The starting design was an 81-residue minibinder that lay against its target, a response regulator receiver domain protein from Holdemania, mainly through its first two helices. All structures and binding effects described here were computed rather than measured, and would need to be confirmed by experiment.

Target sequence: MIRVALVEDYLPQIQRMEEILNQIQHDEKLNLQITVFQDGETFSSIPPHSFDLALLDIQMDKMDGMQAAAKIRKQDEDLIIIFITNLAQYAIQGYAVQAMDFNLKPVNPVLFKEKLMKAIRRIERKQKEKRISIKTTQGWVWLKMDEICYAEFVSRHLEIHTDTQVLCCSEPLQNLQALLDERSFRCHVAYLVNMDYVKQAYKTTVRVGKDELLVSKYRRKEFMDALTKHVGRSL

Starting binder sequence: MEEKIKKLLMKKFEKYLKSNKLKGDSGQYVVDVLMKFYKLAQIMSLENSIELQKEVVKEYPNDKDKQEILKILEEVKEEIQ

The predicted pose of the binder on its target:
Amino acid sequence: MIRVALVEDYLPQIQRMEEILNQIQHDEKLNLQITVFQDGETFSSIPPHSFDLALLDIQMDKMDGMQAAAKIRKQDEDLIIIFITNLAQYAIQGYAVQAMDFNLKPVNPVLFKEKLMKAIRRIERKQKEKRISIKTTQGWVWLKMDEICYAEFVSRHLEIHTDTQVLCCSEPLQNLQALLDERSFRCHVAYLVNMDYVKQAYKTTVRVGKDELLVSKYRRKEFMDALTKHVGRSL
Amino acid sequence: MEEKIKKLLMKKFEKYLKSNKLKGDSGQYVVDVLMKFYKLAQIMSLENSIELQKEVVKEYPNDKDKQEILKILEEVKEEIQ
Repeated sequence: MIRVALVEDYLPQIQRMEEILNQIQHDEKLNLQITVFQDGETFSSIPPHSFDLALLDIQMDKMDGMQAAAKIRKQDEDLIIIFITNLAQYAIQGYAVQAMDFNLKPVNPVLFKEKLMKAIRRIERKQKEKRISIKTTQGWVWLKMDEICYAEFVSRHLEIHTDTQVLCCSEPLQNLQALLDERSFRCHVAYLVNMDYVKQAYKTTVRVGKDELLVSKYRRKEFMDALTKHVGRSL
Repeated sequence: MEEKIKKLLMKKFEKYLKSNKLKGDSGQYVVDVLMKFYKLAQIMSLENSIELQKEVVKEYPNDKDKQEILKILEEVKEEIQ
């Protein structure tokens, strides 16, 4: 079951979106729980993690959709946001609130379905993402794959860098790379990077979280191609 | 990319999106192209963004929106010199 917030103050648009969502739910055999909010203030005051997906108009009375998204993001970084609006000029600003996608009105159901299904696959992957067990020097540790920023092979062991700690284990980099799948890239013989954590790519280095890692000279083009594809897949 | 460059780039892309009165499927294409590029540009330098976009334009020589992205990048480069 996927919890969807539809945030729109214009009743004909609410009805149209409900019709589109119900048809997609039927065709794709989805279980969508749709909750309608007619103003941004009410929506932005919900407890964090109440929804998986928000379909959010920007132009609304009192609190616009961009303001509502910004308020929600202070406490909920997981919510997938797709803006649905007639205000194309705000598409770029949607990045600041980590919107996944942006859809112009009038909504084309075929094109919207593509964006919706991408969001649903991301939600379902996150719901199914299991912890991996890693044997460290201090015992067994359970990590979610999205907690791993990068791994570094140092001396004769693997250092796994998360956003909170560094874990040391004797597993090969290849084993960890297989667990991280397509989100990972071996940018150097000693480094395996989770591309979800790339903050900045420079000519010879990449910033991952707070650390700056070297990219091997012959891997630079392949890394940039992989990063471009990875970012494009997110849109 | 430096914050002042990001602001200038955002302002130029917003002007482009606003001035074209985008609607329908062709408007959605423009929005999608620009958003994809803008997200990528946030993690790259201006120089790397220009080099990447030159290759994109070479691959899609008849795509005016991809050409406009390159033009805007080069305008920003000149304005910060």

The binder's first helix set Met10, Phe13 and Leu17 against a helical stretch of the target around Ala88 and Ile92. Its second helix supplied most of the remaining interface, running from Gln28, hydrogen-bonded to the backbone of a target strand, to Ile43, which rested against target Lys199 and Leu227. This design was the first baseline, the running best on which each trial's swaps were made and judged.

## Trial 1: Asp32 and Ile43

The second-helix swaps p.Asp32Ser and p.Ile43Asn were together predicted to weaken binding greatly. Binder Asp32 had formed a salt bridge with target Lys115, despite lying near the like charge of target Asp101. Binder Ile43 had combined its packing with backbone hydrogen bonds to target Gln200 and Ala201. The variant could not be placed reliably on the target, so its contacts were unknown. Losing the charge, the hydrophobic side chain or both could have been responsible.

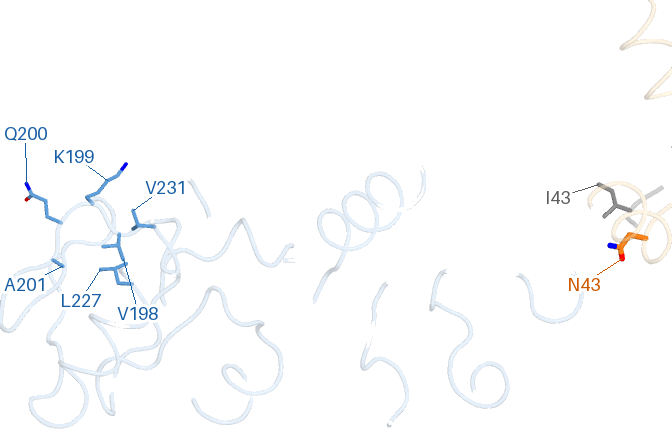
The p.Ile43Asn swap, with the old side chain in gray, the new one in orange, and target residues including Lys199, Gln200, Ala201 and Leu227 in blue. Each close-up shows one of several predicted models, with close polar atoms joined by dashes; a bond that most other predictions lack is treated as absent in the text.

## Trial 2: Tyr38

Predicted binding was essentially unchanged by p.Tyr38Phe in the second helix, and the baseline stood. Phenylalanine lay against target Ile92 and Tyr95 just as tyrosine had, suggesting that the ring did the work here and the hydroxyl added little.

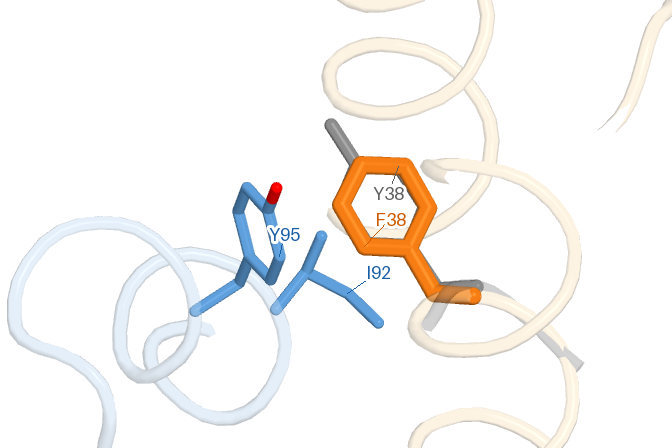
The p.Tyr38Phe swap beside target Ile92 and Tyr95.

## Trial 3: Asp32 and Leu40

Combining p.Asp32Glu with p.Leu40Ser, both in the second helix, was predicted to weaken binding sharply. No dependable bound arrangement emerged. Glutamate kept the charge that had paired with target Lys115 but carried it on a longer arm, while serine put a small polar group where leucine had met target Thr228 and Val231. Either could have unsettled the helix's fit.

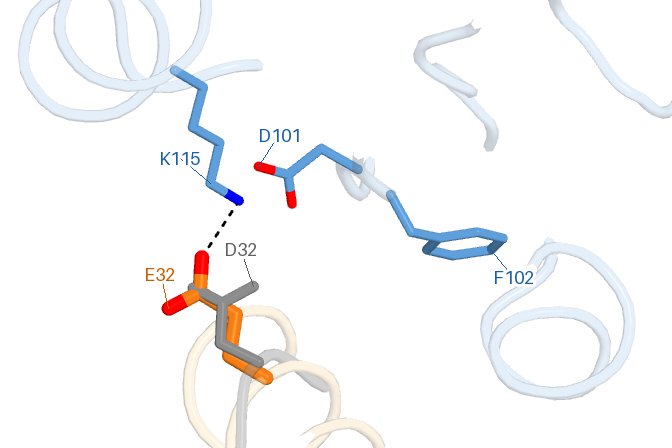
The p.Asp32Glu swap with target Asp101, Phe102 and Lys115.

## Trial 4: Glu14

In the first helix, p.Glu14Thr was predicted to strengthen binding, and it entered the baseline. Glutamate had hydrogen-bonded to target Gln93, whereas threonine nestled against target Gln89. Binder Met10 now reached target Gln93, binder Lys18 met target Gln89, and binder Glu2 formed a salt bridge with target Arg207. The shorter, neutral side chain may have let the helices fit more snugly, outweighing a hydrogen bond that had to compete with water.

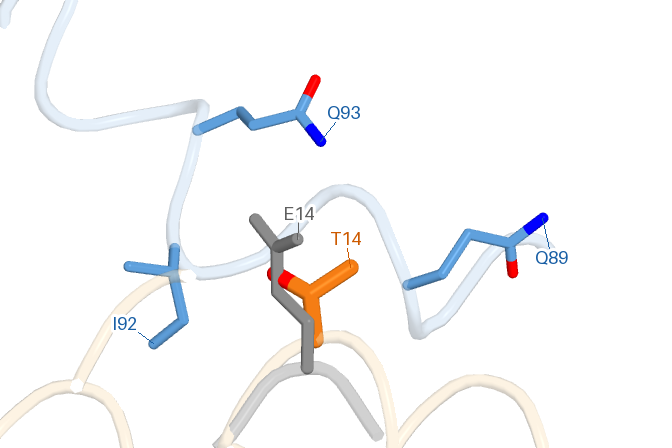
The p.Glu14Thr swap facing target Gln89, Ile92 and Gln93.

## Trial 5: Met35 and Leu40

The pair p.Met35Gln and p.Leu40Ile, in the second helix, was predicted to weaken binding. Binder Met35 had touched target Ala91, Tyr95 and Phe102. Glutamine gained a hydrogen bond to the target's Ala91 backbone but lost one to Tyr95, along with the Phe102 contact. At binder position 40, isoleucine kept target Thr228 but no longer reached Val231. Both swaps thinned the nonpolar packing, a plausible cost that could not be assigned to either alone.

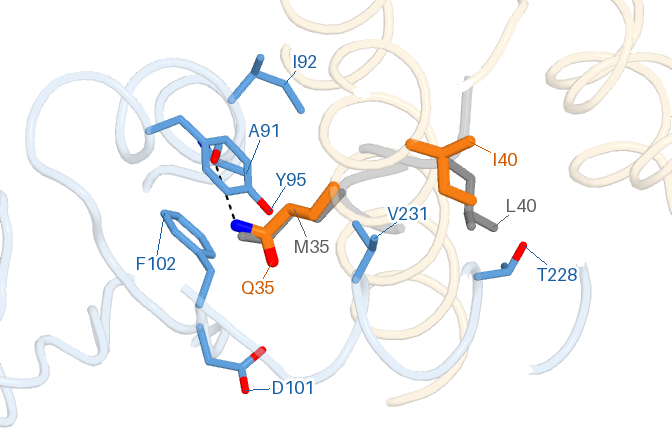
The p.Met35Gln and p.Leu40Ile swaps among target residues including Ala91, Tyr95, Phe102, Thr228 and Val231.

## Trial 6: Leu40

On its own, p.Leu40Val made no appreciable difference to predicted binding and was not kept. Valine, though smaller than leucine, still met target Thr228 and Val231, while contacts elsewhere were both gained and lost. The position apparently tolerated a shorter aliphatic side chain that covered the same patch.

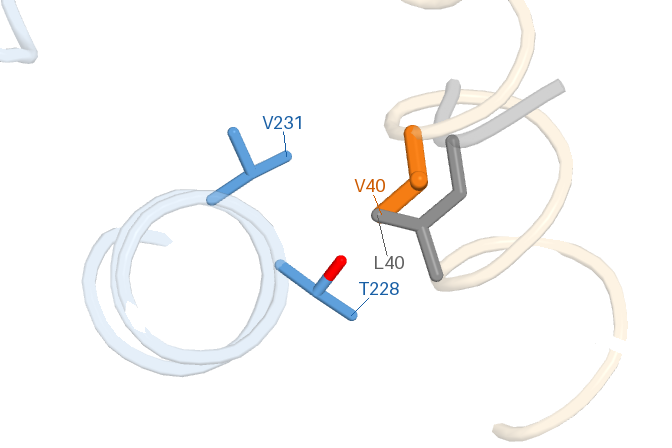
The p.Leu40Val swap next to target Thr228 and Val231.

## Trial 7: Tyr38 and Leu40

When p.Tyr38Phe was joined by p.Leu40Ala, binding was predicted to weaken. The phenylalanine ring again lay on target Ile92 and Tyr95, but alanine made no lasting contact in place of leucine's with target Thr228 and Val231, and the binder shifted. Since the aromatic swap had been neutral on the earlier baseline, alanine was the likelier cause, its methyl group probably being too short to span the gap.

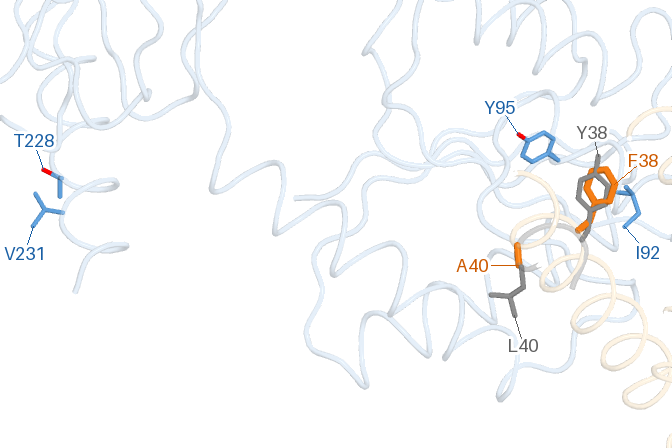
The p.Tyr38Phe and p.Leu40Ala swaps with target Ile92, Tyr95, Thr228 and Val231.

## Trial 8: Gln42

Near the end of the second helix, p.Gln42His was predicted to strengthen binding, and it joined p.Glu14Thr in the baseline. Glutamine had only grazed target Lys199 and Gln200. Histidine settled against target Tyr95, whose aromatic side chain plausibly suited a flat imidazole ring. Binder Met35 gave up its own hold on that tyrosine, but binder Leu17 reached target Ile92, and binder Tyr29 gained packing with target Leu235 and a hydrogen bond to its backbone. Some of the benefit may therefore have arisen at a distance.

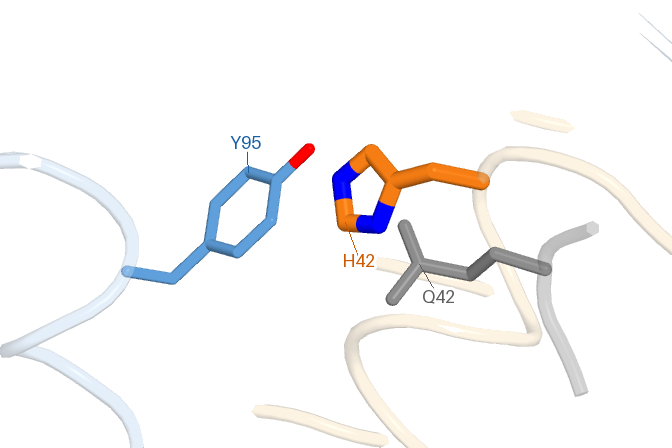
The p.Gln42His swap alongside target Tyr95.

## Trial 9: Met10

The first-helix swap p.Met10Glu was predicted to weaken binding. Methionine had spanned target Ile92 and Gln93, and glutamate retained only Ile92. A carboxylate is costly to strip of water, which probably made it a poor partner for that hydrophobic side chain. Binder Tyr29 and Val33 also parted from target Leu235.

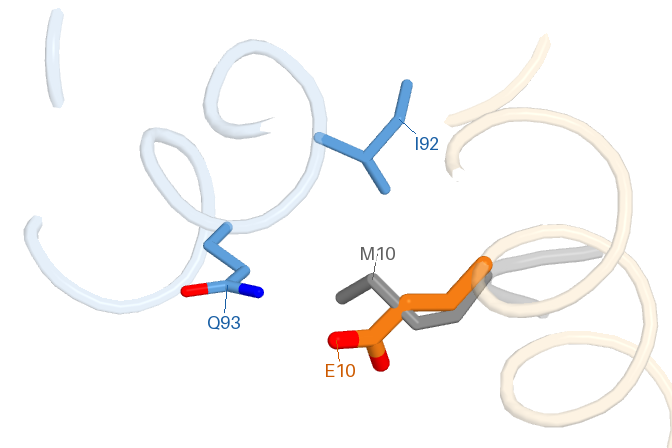
The p.Met10Glu swap near target Ile92 and Gln93.

## Trial 10: Val33 and Met35

With p.Val33Ile and p.Met35Ile in the second helix, the prediction was for weaker binding. Binder Val33 had rested on target Ser234 and Leu235, at the end of the target chain, where isoleucine found no stable contact. Binder Ile35 kept target Ala91 and Phe102 but lacked methionine's contact with Asp101. Binder Tyr29 also lost target Leu235. Both replacements were hydrophobic, so shape seemed the likelier problem, at either position or both.

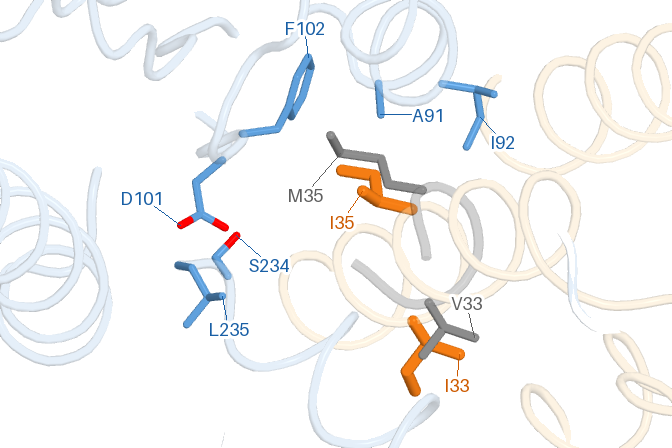
The p.Met35Ile and p.Val33Ile swaps with target residues including Ala91, Asp101, Phe102, Ser234 and Leu235.

## Trial 11: Val33

Tried alone, p.Val33Leu was predicted to weaken binding. Like isoleucine, leucine failed to keep valine's contacts with target Ser234 and Leu235, and binder Tyr29 again came away from target Leu235. The target's tail appeared to fit best over a compact side chain, so that added bulk yielded less contact.

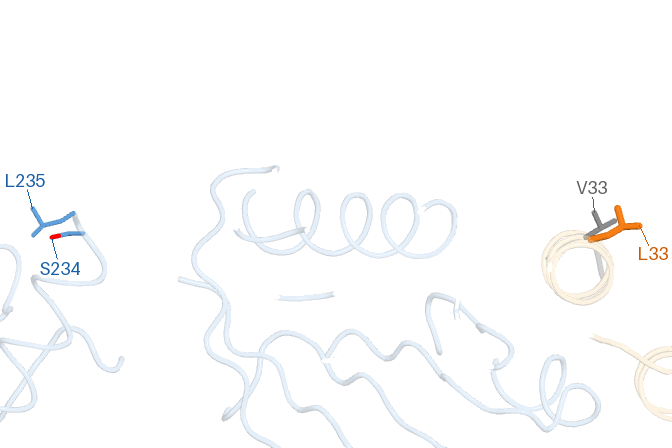
The p.Val33Leu swap beside target Ser234 and Leu235.

## Trial 12: Gln28 and Leu34

Together, the second-helix swaps p.Gln28Asn and p.Leu34Ile were predicted to weaken binding. Binder Gln28 had hydrogen-bonded to the backbone of target Phe102 and Leu104. Asparagine, shorter by a methylene, kept the bond to Leu104 and lay against target Asn103, but lost the bond to Phe102. Binder residue 34 merely brushed target Ile92 before and after. The amide's reduced reach offered one explanation, although isoleucine could also have altered the binder's own packing.

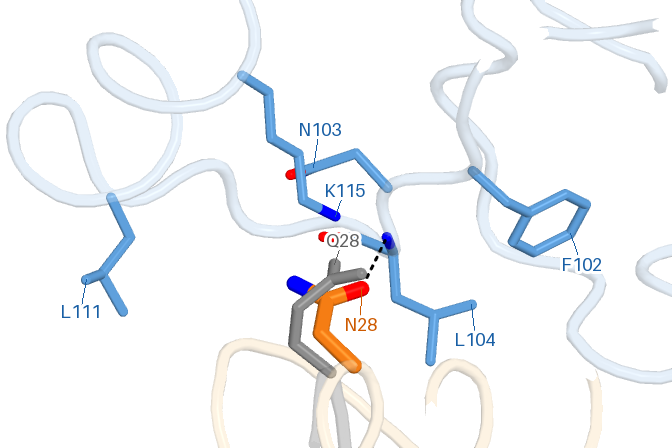
The p.Gln28Asn swap with target residues including Phe102, Asn103, Leu104 and Leu111.

## Trial 13: Leu34

The single swap p.Leu34Phe was predicted to weaken binding severely, and it left no trustworthy model of the complex. Leucine's glancing contact with target Ile92 did not explain so large an effect. The bulkier ring may have disturbed the packing that held the binder's helices in position.

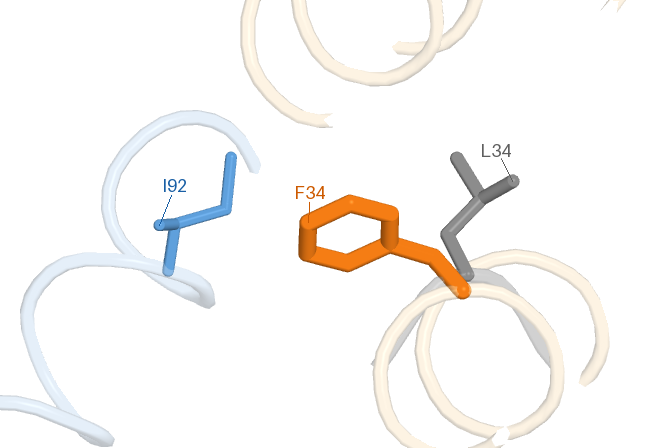
The p.Leu34Phe swap near target Ile92.

## Trial 14: Lys39 and Ile43

Late in the second helix, p.Lys39Ile with p.Ile43Ala was predicted to weaken binding greatly. Binder Lys39 had lain along target Tyr95 and Val231 while hydrogen-bonding to the backbone of target Met100, a dual role suited to its long stem and charged tip. Isoleucine kept only the Tyr95 contact. Binder Ala43 lost the packing with target Leu227 and even the backbone hydrogen bonds to target Gln200 and Ala201, hinting that side-chain packing had held the main chain in place. The separate costs of the swaps remained unknown.

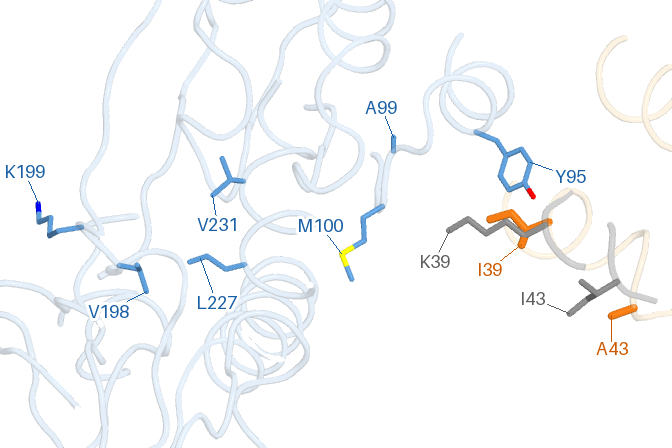
The p.Ile43Ala and p.Lys39Ile swaps among target residues including Tyr95, Met100, Leu227 and Val231.

## Trial 15: Ile5 and Ile43

Pairing p.Ile5Asp in the first helix with p.Ile43Ala gave far weaker predicted binding, and the binder's placement became uncertain. Binder Ile5 had made no persistent target contact, so any harm from aspartate probably came through the binder's fold. Every trial that replaced binder Ile43 had fared very poorly, which suggested an anchoring role, though each had included another swap.

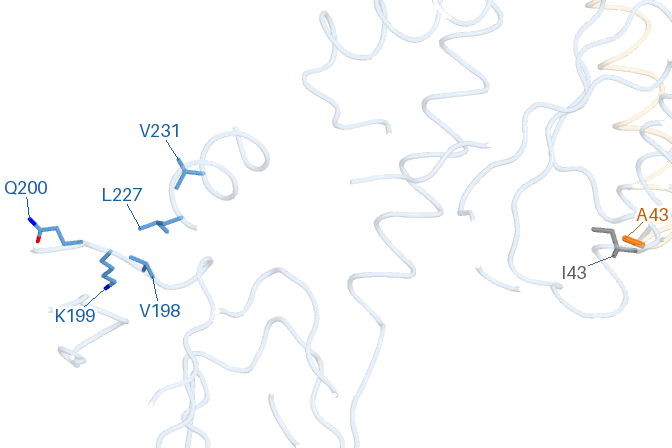
The p.Ile43Ala swap with target residues including Lys199, Gln200 and Leu227.

## Trial 16: Lys36 and Val56

The swaps p.Lys36Thr in the second helix and p.Val56Lys in the third were predicted to strengthen binding, and both were kept. Binder Lys36 had hydrogen-bonded to the backbone of target Thr228, Gly232 and Ser234. Threonine sat against target Gly232 and bonded instead to the backbone of target Arg233, which now formed a salt bridge with binder Asp32. Binder Lys56 preserved valine's contact with target Leu235, though it approached the like charge of target Lys221. The shorter threonine may have made room for the target's tail to settle differently, but neither swap was tested alone.

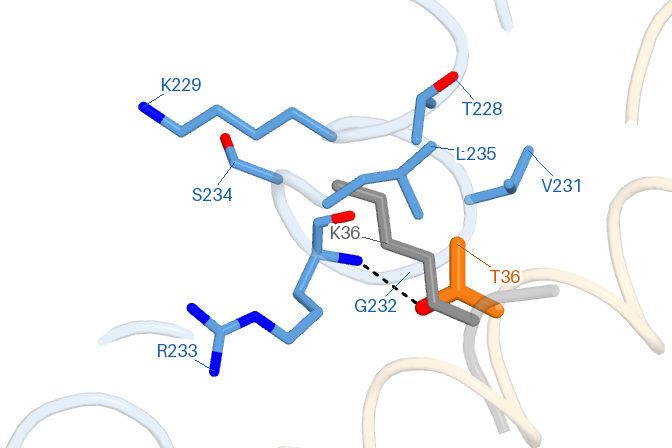
The p.Lys36Thr swap with target residues including Thr228, Gly232, Arg233, Ser234 and Leu235.

## The resulting design

The best design carried p.Glu14Thr, p.Lys36Thr, p.Gln42His and p.Val56Lys. It was predicted to bind far more strongly than the starting design, through a confidently modelled interface.

Final binder sequence: MEEKIKKLLMKKFTKYLKSNKLKGDSGQYVVDVLMTFYKLAHIMSLENSIELQKEKVKEYPNDKDKQEILKILEEVKEEIQ

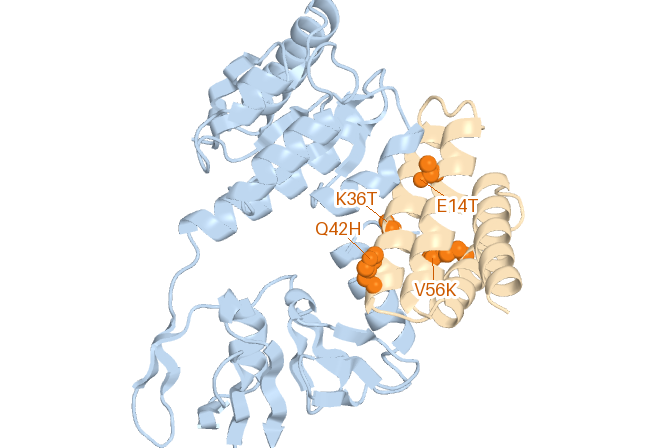
The whole final complex, with the target in pale blue, the binder in pale orange and the side chains that differ from the start as orange spheres.

In the binder's first helix, the predictions favored hydrophobic Met10, Phe13 and Leu17 around target Ile92, with a compact, neutral threonine at 14. In the second helix, they favored glutamine's reach at 28 for the target strand, aspartate at 32 for target Lys115 and Arg233, and flexible methionine at 35. Target Tyr95 was best served by binder rings at 38 and 42 and a long lysine at 39. The target helix bearing Leu227 and Val231 suited binder leucine or valine at 40 and isoleucine at 43, while the target's tail suited binder Tyr29 with compact Val33 and Thr36. The preferences at binder positions 28, 32, 35, 36, 39 and 43 rested on paired swaps, and those at 13, 17 and 29 on contacts alone.

The binder changes that the predictions disfavored were a negative charge at 10, extra bulk at 33 or 34, and, less certainly, small or polar side chains at 40 and 43. Positions with little target contact, such as 34 and perhaps 5, also called for care, probably because they supported the binder's own fold.